The target was the aldehyde-activating protein from Parvibaculum.

Target sequence: MADLPIEGGCLCGAIRYELTEAPLHSTICHCRMCQQAAGAAVVPWVTVKIEAFRVTKGELKDYRSSPPASRGFCGNCGTQISFWHEARGEEIDVTLASLDDQDAFPPTRQIFTESRPAYMKGFDADLPGME

Starting nanobody sequence: QVQLVESGGGLVQPGGSLRLSCVASGFTVSDYYMNWFRQAPGKEREFVAGVYGRDGSTYYADSVKGRFTVSRDDAKNTVYLQMNSLKPEDTGVYYCKRLDFKRIEVLWGQGTQVTVSS

Here is the predicted structure of the unmutated complex.
Amino acid sequence: MADLPIEGGCLCGAIRYELTEAPLHSTICHCRMCQQAAGAAVVPWVTVKIEAFRVTKGELKDYRSSPPASRGFCGNCGTQISFWHEARGEEIDVTLASLDDQDAFPPTRQIFTESRPAYMKGFDADLPGME
Amino acid sequence: QVQLVESGGGLVQPGGSLRLSCVASGFTVSDYYMNWFRQAPGKEREFVAGVYGRDGSTYYADSVKGRFTVSRDDAKNTVYLQMNSLKPEDTGVYYCKRLDFKRIEVLWGQGTQVTVSS
Repeated sequence: MADLPIEGGCLCGAIRYELTEAPLHSTICHCRMCQQAAGAAVVPWVTVKIEAFRVTKGELKDYRSSPPASRGFCGNCGTQISFWHEARGEEIDVTLASLDDQDAFPPTRQIFTESRPAYMKGFDADLPGME
Repeated sequence: QVQLVESGGGLVQPGGSLRLSCVASGFTVSDYYMNWFRQAPGKEREFVAGVYGRDGSTYYADSVKGRFTVSRDDAKNTVYLQMNSLKPEDTGVYYCKRLDFKRIEVLWGQGTQVTVSS
């Protein structure tokens, strides 16, 4: 049982945030946009209701990565923090690795595995795919 | 003070049209993501349409594509929703929403009722 609020932030400390509710989902994303945005082979996300996410220090920079999607990040150090899509407008995704305790919500599923690079085959084979 | 005020709702027959307005005070609509949501009785709010203020790009729920058009008048600081070919399933309270992605802050209007009935 996780203590609330759940806290996180960017590498340099300029951005701090809280989650005031437990995540609805914890998911590994393999999609190409997440890979490129984070410079990483995968990005684990937790999903919360948008009203449960509060920035407590600093301000996110916003990049519109596609029509209806927005990615929030630290303008000083580049840490990717949030992903929001208008069609899922009551939810927001937060990078698991930006939580202070990223082991609190281990991923239970993965998505867009068709975009997994060949060098990543075999990682997280025990997680069910969500298509 | 910061607020959103919706207007333009009403009773309309199937196939009819309405134009909703969302007048913003205390901030500039072109600086934010401005969305329309709706809520039918006993259901969750659902996304309808949105416009991003910087570049004016728009996005629509599949259920309203081709029938609804979202637009913005920067001189009047107002967001519009033109609703054509209305159906009974479009009935609900329509809300204007501002999303500030710098701090992940949401502002809702009080809503305007749209009723599509013969």

All structures and outcomes here are computed predictions, and none was tested experimentally.

## Round 1: Y33E, Y59E, R103Q

The variant carrying Y33E, Y59E and R103Q was predicted to bind far more weakly than the starting nanobody, which remained the working design. Originally, binder Tyr33 in CDR1 hydrogen-bonded to target Asp62, binder Tyr59 in CDR2 lay against target Pro68, His85 and Glu86, and binder Arg103 in CDR3 bonded to the target backbone at Val55 and Gly58. The variant could not be placed reliably. New carboxylates near acidic target residues may have been repelled, but no substitution was isolated.

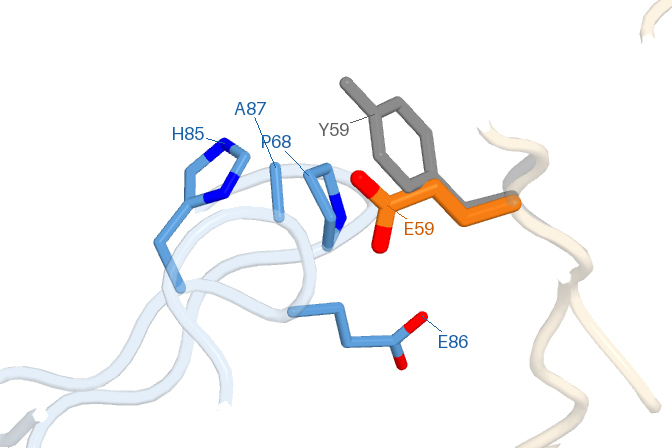
Y59E laid onto the earlier pose near target Pro68, His85 and Glu86, with the old side chain gray, the new one orange and target residues blue. These views use one predicted model apiece and draw its polar contacts as dashes; a bond that most other predictions lack is treated as absent in the text.

## Round 2: Y33R, L99F, K102R

Together, Y33R, L99F and K102R rendered the nanobody a more potent binder in the model, and this became the working design. Binder Arg33 made a salt bridge with target Asp62 and hydrogen bonds to the target backbone at Pro67 and Ala69, despite the nearby positive charge of target Arg64. In CDR3, Phe99 kept leucine's contacts with target Ile50 and Trp84, and Arg102 kept lysine's with target Glu59 and Leu60. Position 33 changed most visibly, but the gain belonged to the trio.

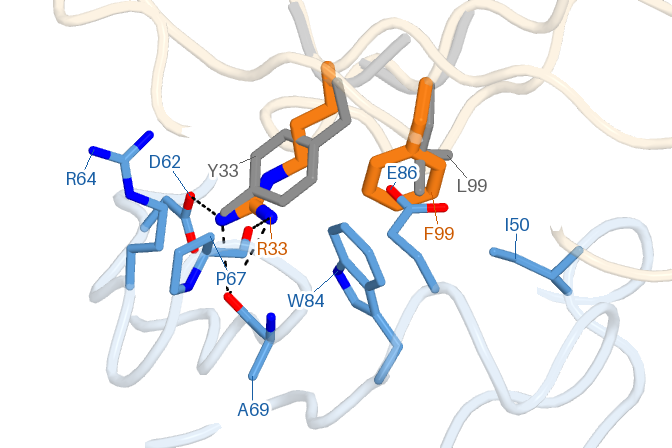
Y33R and L99F among target Ile50, Asp62, Arg64, Pro67, Ala69 and Trp84.

## Round 3: Y52W

Y52W seemed to diminish predicted affinity and was dropped. In CDR2, Tyr52 had rested against target Pro67, Pro68 and Glu86, and tryptophan exchanged the Pro67 contact for target Arg64. Binder Arg33 gained a hydrogen bond to target Ser70 but lost both backbone bonds, and binder Tyr59 left target His85. The larger ring probably disturbed its neighbours.

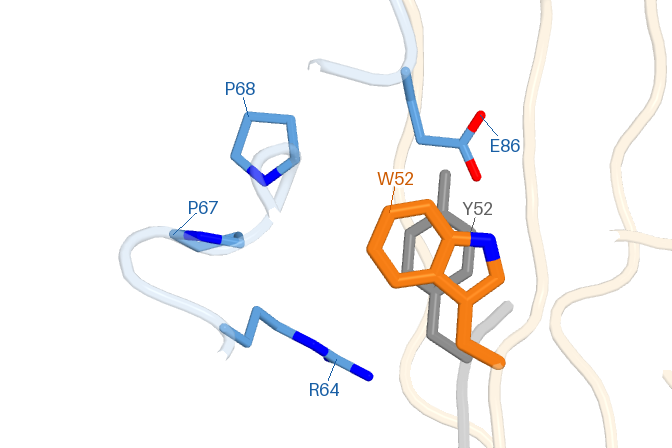
Y52W beside target Arg64, Pro67, Pro68 and Glu86.

## Round 4: Y52W, R102K

Pairing Y52W with R102K was predicted to be detrimental to binding, so the working design stood. Binder Lys102 made the same contacts as arginine. Binder Trp52 now kept target Pro67 and hydrogen-bonded to target Glu86, yet binder Arg33 again lost both backbone bonds. The repetition suggested that tryptophan cost more next door than it gained locally.

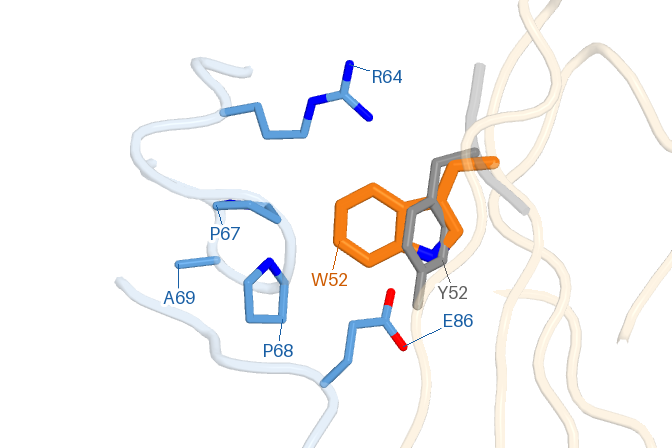
Y52W with target Arg64, Pro67, Pro68, Ala69 and Glu86.

## Round 5: D55F, S57Q, Y59P

What D55F, S57Q and Y59P did to modelled binding was reduce it sharply, and they were discarded. In the working design's CDR2, Asp55 formed a salt bridge with target Arg64, Ser57 touched target Pro67, and Tyr59 covered target Pro68 and His85. No dependable complex emerged. Losing the charge pair, losing the ring or constraining the backbone with proline could each have contributed.

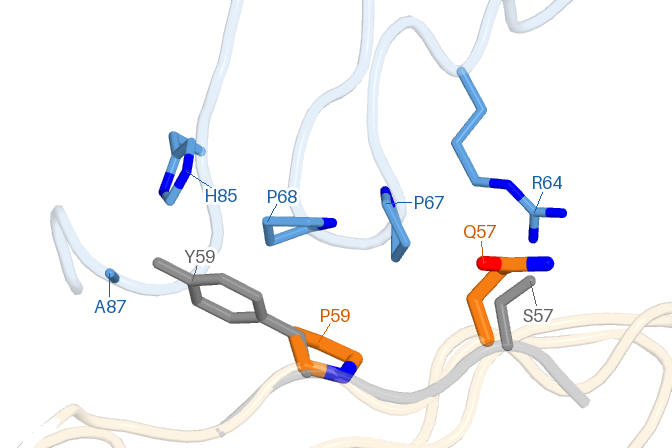
Y59P and S57Q laid onto the earlier pose near target Arg64, Pro67, Pro68 and His85.

## Round 6: D55T

Relative to the working design, D55T made the predicted interaction weaker and was not kept. Neutral Thr55 in the binder lost the salt bridge to target Arg64 and found no lasting contact. Binder Arg33 gained a salt bridge with target Glu86, which apparently did not compensate.

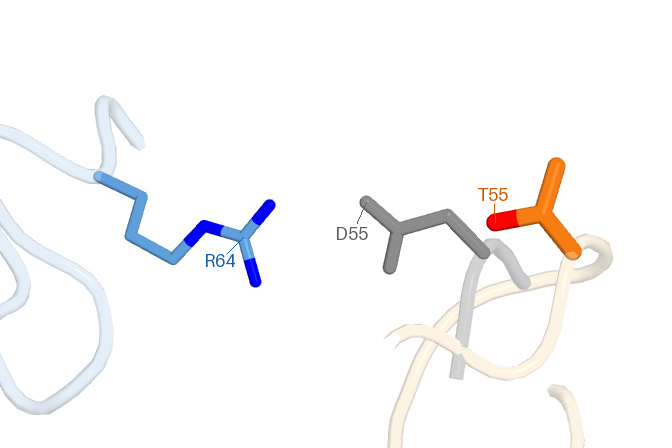
D55T next to target Arg64.

## Round 7: S57M, R102Y

With S57M and R102Y, the nanobody was predicted to bind far more weakly than the working design, and both were rejected. Binder Ser57 had sat against target Pro67, and binder Arg102 alongside target Glu59. Without a trustworthy pose, crowding at the proline and loss of positive charge near the glutamate remained only possible explanations.

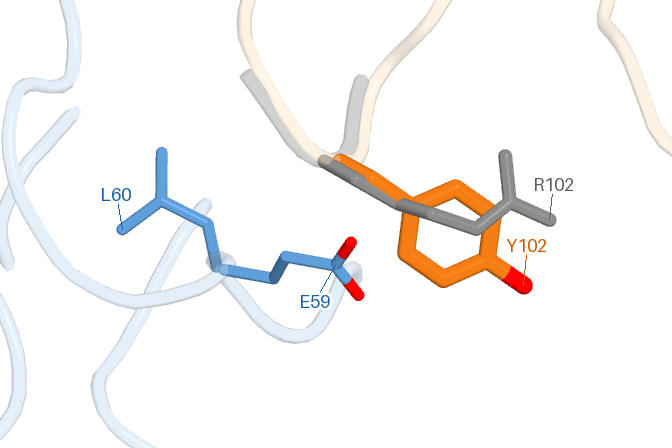
R102Y with target Glu59 and Leu60.

## Round 8: F99W, F101N

F99W and F101N rendered the binder much less potent in the prediction, leaving the working design unchanged. Binder Phe99 had leaned on target Ile50 and Trp84, and binder Phe101 on target Asp62. The variant found no convincing placement. Tryptophan may have been too bulky, or asparagine too small and polar to replace a ring.

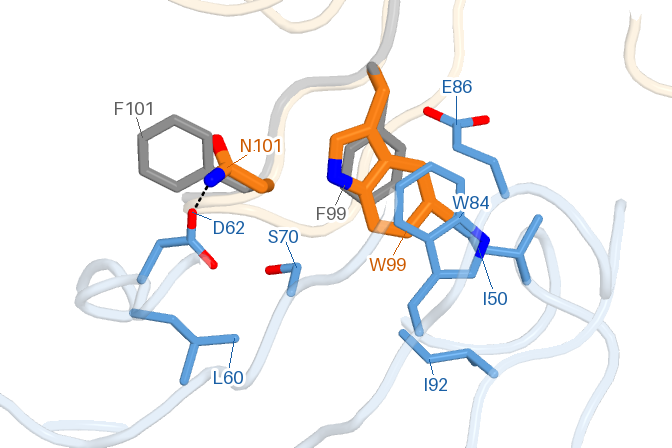
F99W and F101N near target Ile50, Leu60, Asp62 and Trp84.

## Round 9: Y59K

Y59K alone was computed to be highly detrimental to binding and was set aside. Binder Tyr59 had lain against target Pro68 and His85, whereas the lysine variant had no reliable binding geometry. Proline and histidine rings often pair well with a flat aromatic face, which a flexible, charged lysine presumably could not supply.

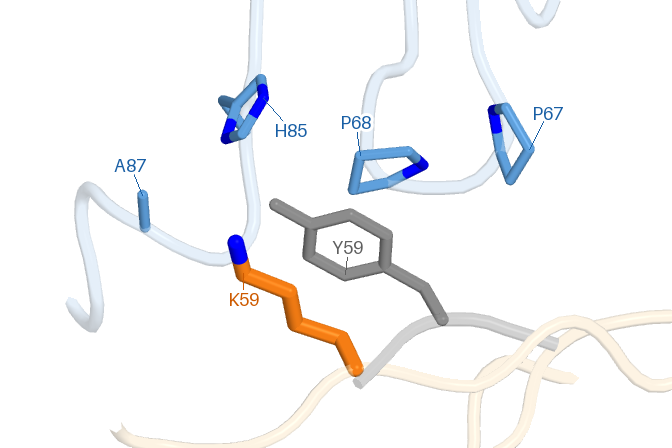
Y59K near target Pro67, Pro68, His85 and Ala87.

## Round 10: R33Q

What R33Q did to predicted binding was reduce it, so arginine stayed. Binder Gln33 hydrogen-bonded to target Arg64 and Glu86 and touched target Trp84, but gave up the salt bridge to target Asp62 and both backbone bonds. The bridge from binder Asp55 to target Arg64 also disappeared. Arginine's reach and charge seemed worth the nearby repulsion.

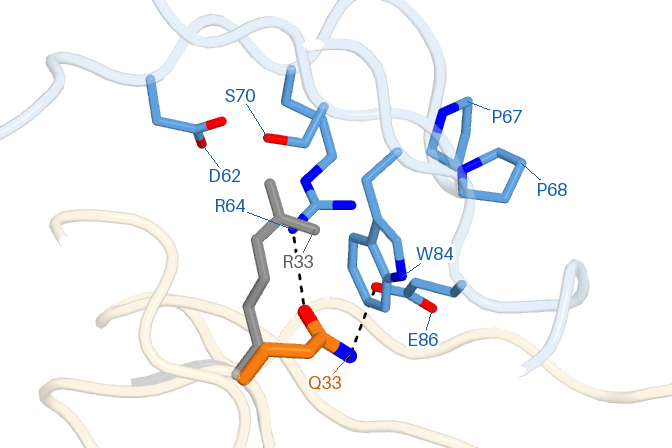
R33Q among target Asp62, Arg64, Trp84 and Glu86.

## Round 11: Y32D, R103K

Relative to the working design, Y32D and R103K made the modelled interaction stronger, and both were carried forward. Binder position 32 in CDR1 had no persistent target contact before or after. Binder Lys103 kept the backbone bond to target Gly58, lost the one to target Val55, and lay against target Val55 and Glu59. Elsewhere, target Glu86 gained a salt bridge with binder Arg33 and contact with binder Phe99, while binder Val106 reached target Trp84. The benefit may have been indirect and could not be assigned to either substitution.

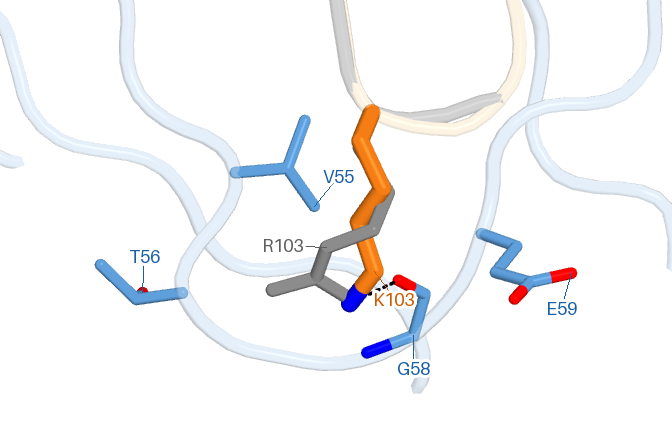
R103K beside target Val55, Gly58 and Glu59.

## Round 12: S57N

The S57N variant was predicted to bind far more weakly than the working design and was dropped. Binder Ser57 had touched target Pro67, while asparagine only grazed target Arg64. Binder Arg33 lost target Glu86, and framework Phe47 lost target Ala87. Along with the earlier glutamine and methionine variants, this suggested a site suited to a small side chain.

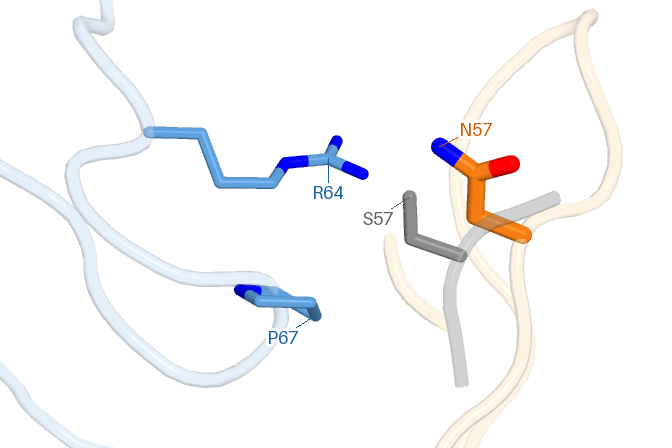
S57N near target Arg64 and Pro67.

## Round 13: I104A

I104A rendered the binder more potent in the model and entered the working design. In CDR3, Ile104 had contacted target Ile50, Phe53, Leu60 and Ile92, of which alanine kept only Phe53. Binder Phe99 also lost target Ile50, and binder Lys103 lost target Glu59. These contacts did not explain the gain.

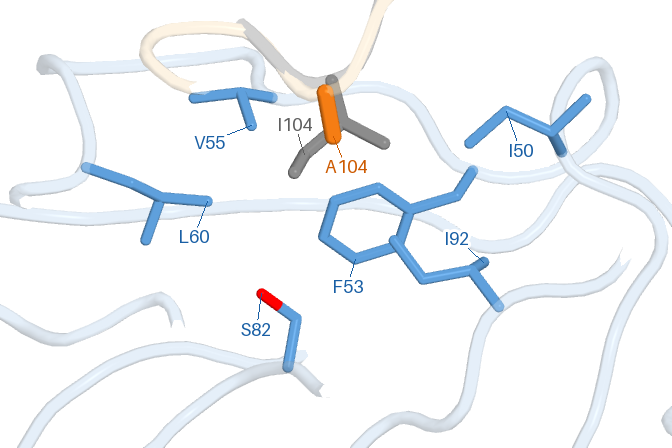
I104A among target Ile50, Phe53, Leu60 and Ile92.

## Round 14: G53Y, Y59S, R102Y

G53Y, Y59S and R102Y seemed to diminish predicted affinity greatly, and none was retained. Binder Gly53 in CDR2 had only brushed target Arg64. The substitutions added bulk there, removed the ring facing target Pro68, His85 and Ala87, and removed the positive charge beside target Glu59. No credible pose resulted, and their effects could not be separated.

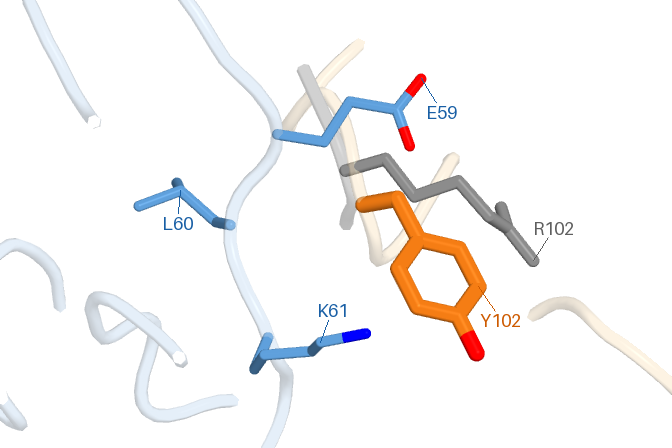
R102Y laid onto the earlier pose beside target Glu59, Leu60 and Lys61.

## Round 15: R102T

R102T was predicted to be very detrimental to binding relative to the working design, so arginine was retained. Binder Thr102 preserved the main-chain hydrogen bond with target Leu60 but no longer reached target Glu59. Binder Arg33 also lost its backbone bonds, despite some new contacts elsewhere. Both lysine and arginine had reached that glutamate, suggesting a preference for a long, basic side chain.

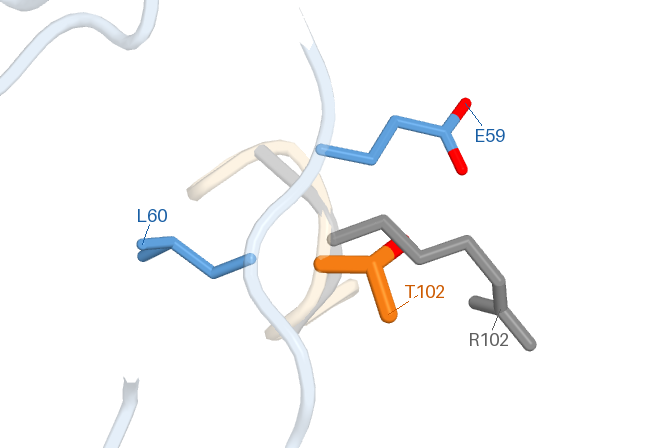
R102T beside target Glu59 and Leu60.

## What the predictions favored

The best design came from round 13 and was predicted to bind far better than the start. It carried Y32D, Y33R, L99F, K102R, R103K and I104A.

Final sequence: QVQLVESGGGLVQPGGSLRLSCVASGFTVSDDRMNWFRQAPGKEREFVAGVYGRDGSTYYADSVKGRFTVSRDDAKNTVYLQMNSLKPEDTGVYYCKRFDFRKAEVLWGQGTQVTVSS

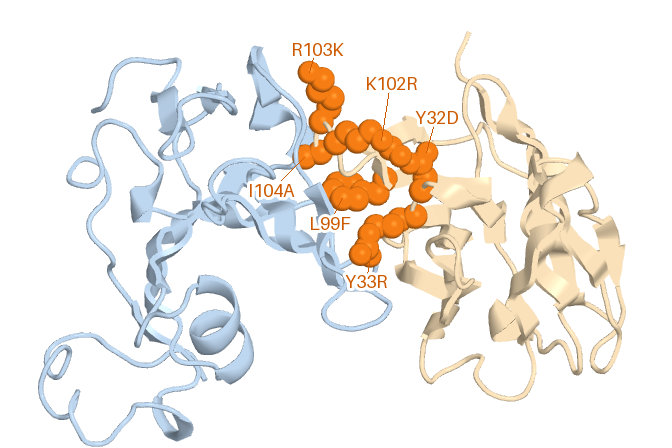
The final complex, with the target pale blue, the binder pale orange and side chains that differ from the start as orange spheres.

The predictions favored matched charges: binder Arg33 bridging target Asp62 and Glu86, binder Asp55 facing target Arg64, and a long, basic residue at binder position 102 beside target Glu59. Around target Pro67 and Pro68, they favored binder tyrosines at 52 and 59 with a small serine at 57. The best CDR3 set Phe99 against target Trp84, Phe101 against target Lys61 and Asp62, and Lys103 by the backbone of target Gly58. Alanine outperformed isoleucine at binder position 104 despite touching less of the target.

The changes to avoid in the binder, by these predictions, were enlarging positions 52 or 57, removing the ring at 59, and neutralizing the charges at 33, 55 or 102.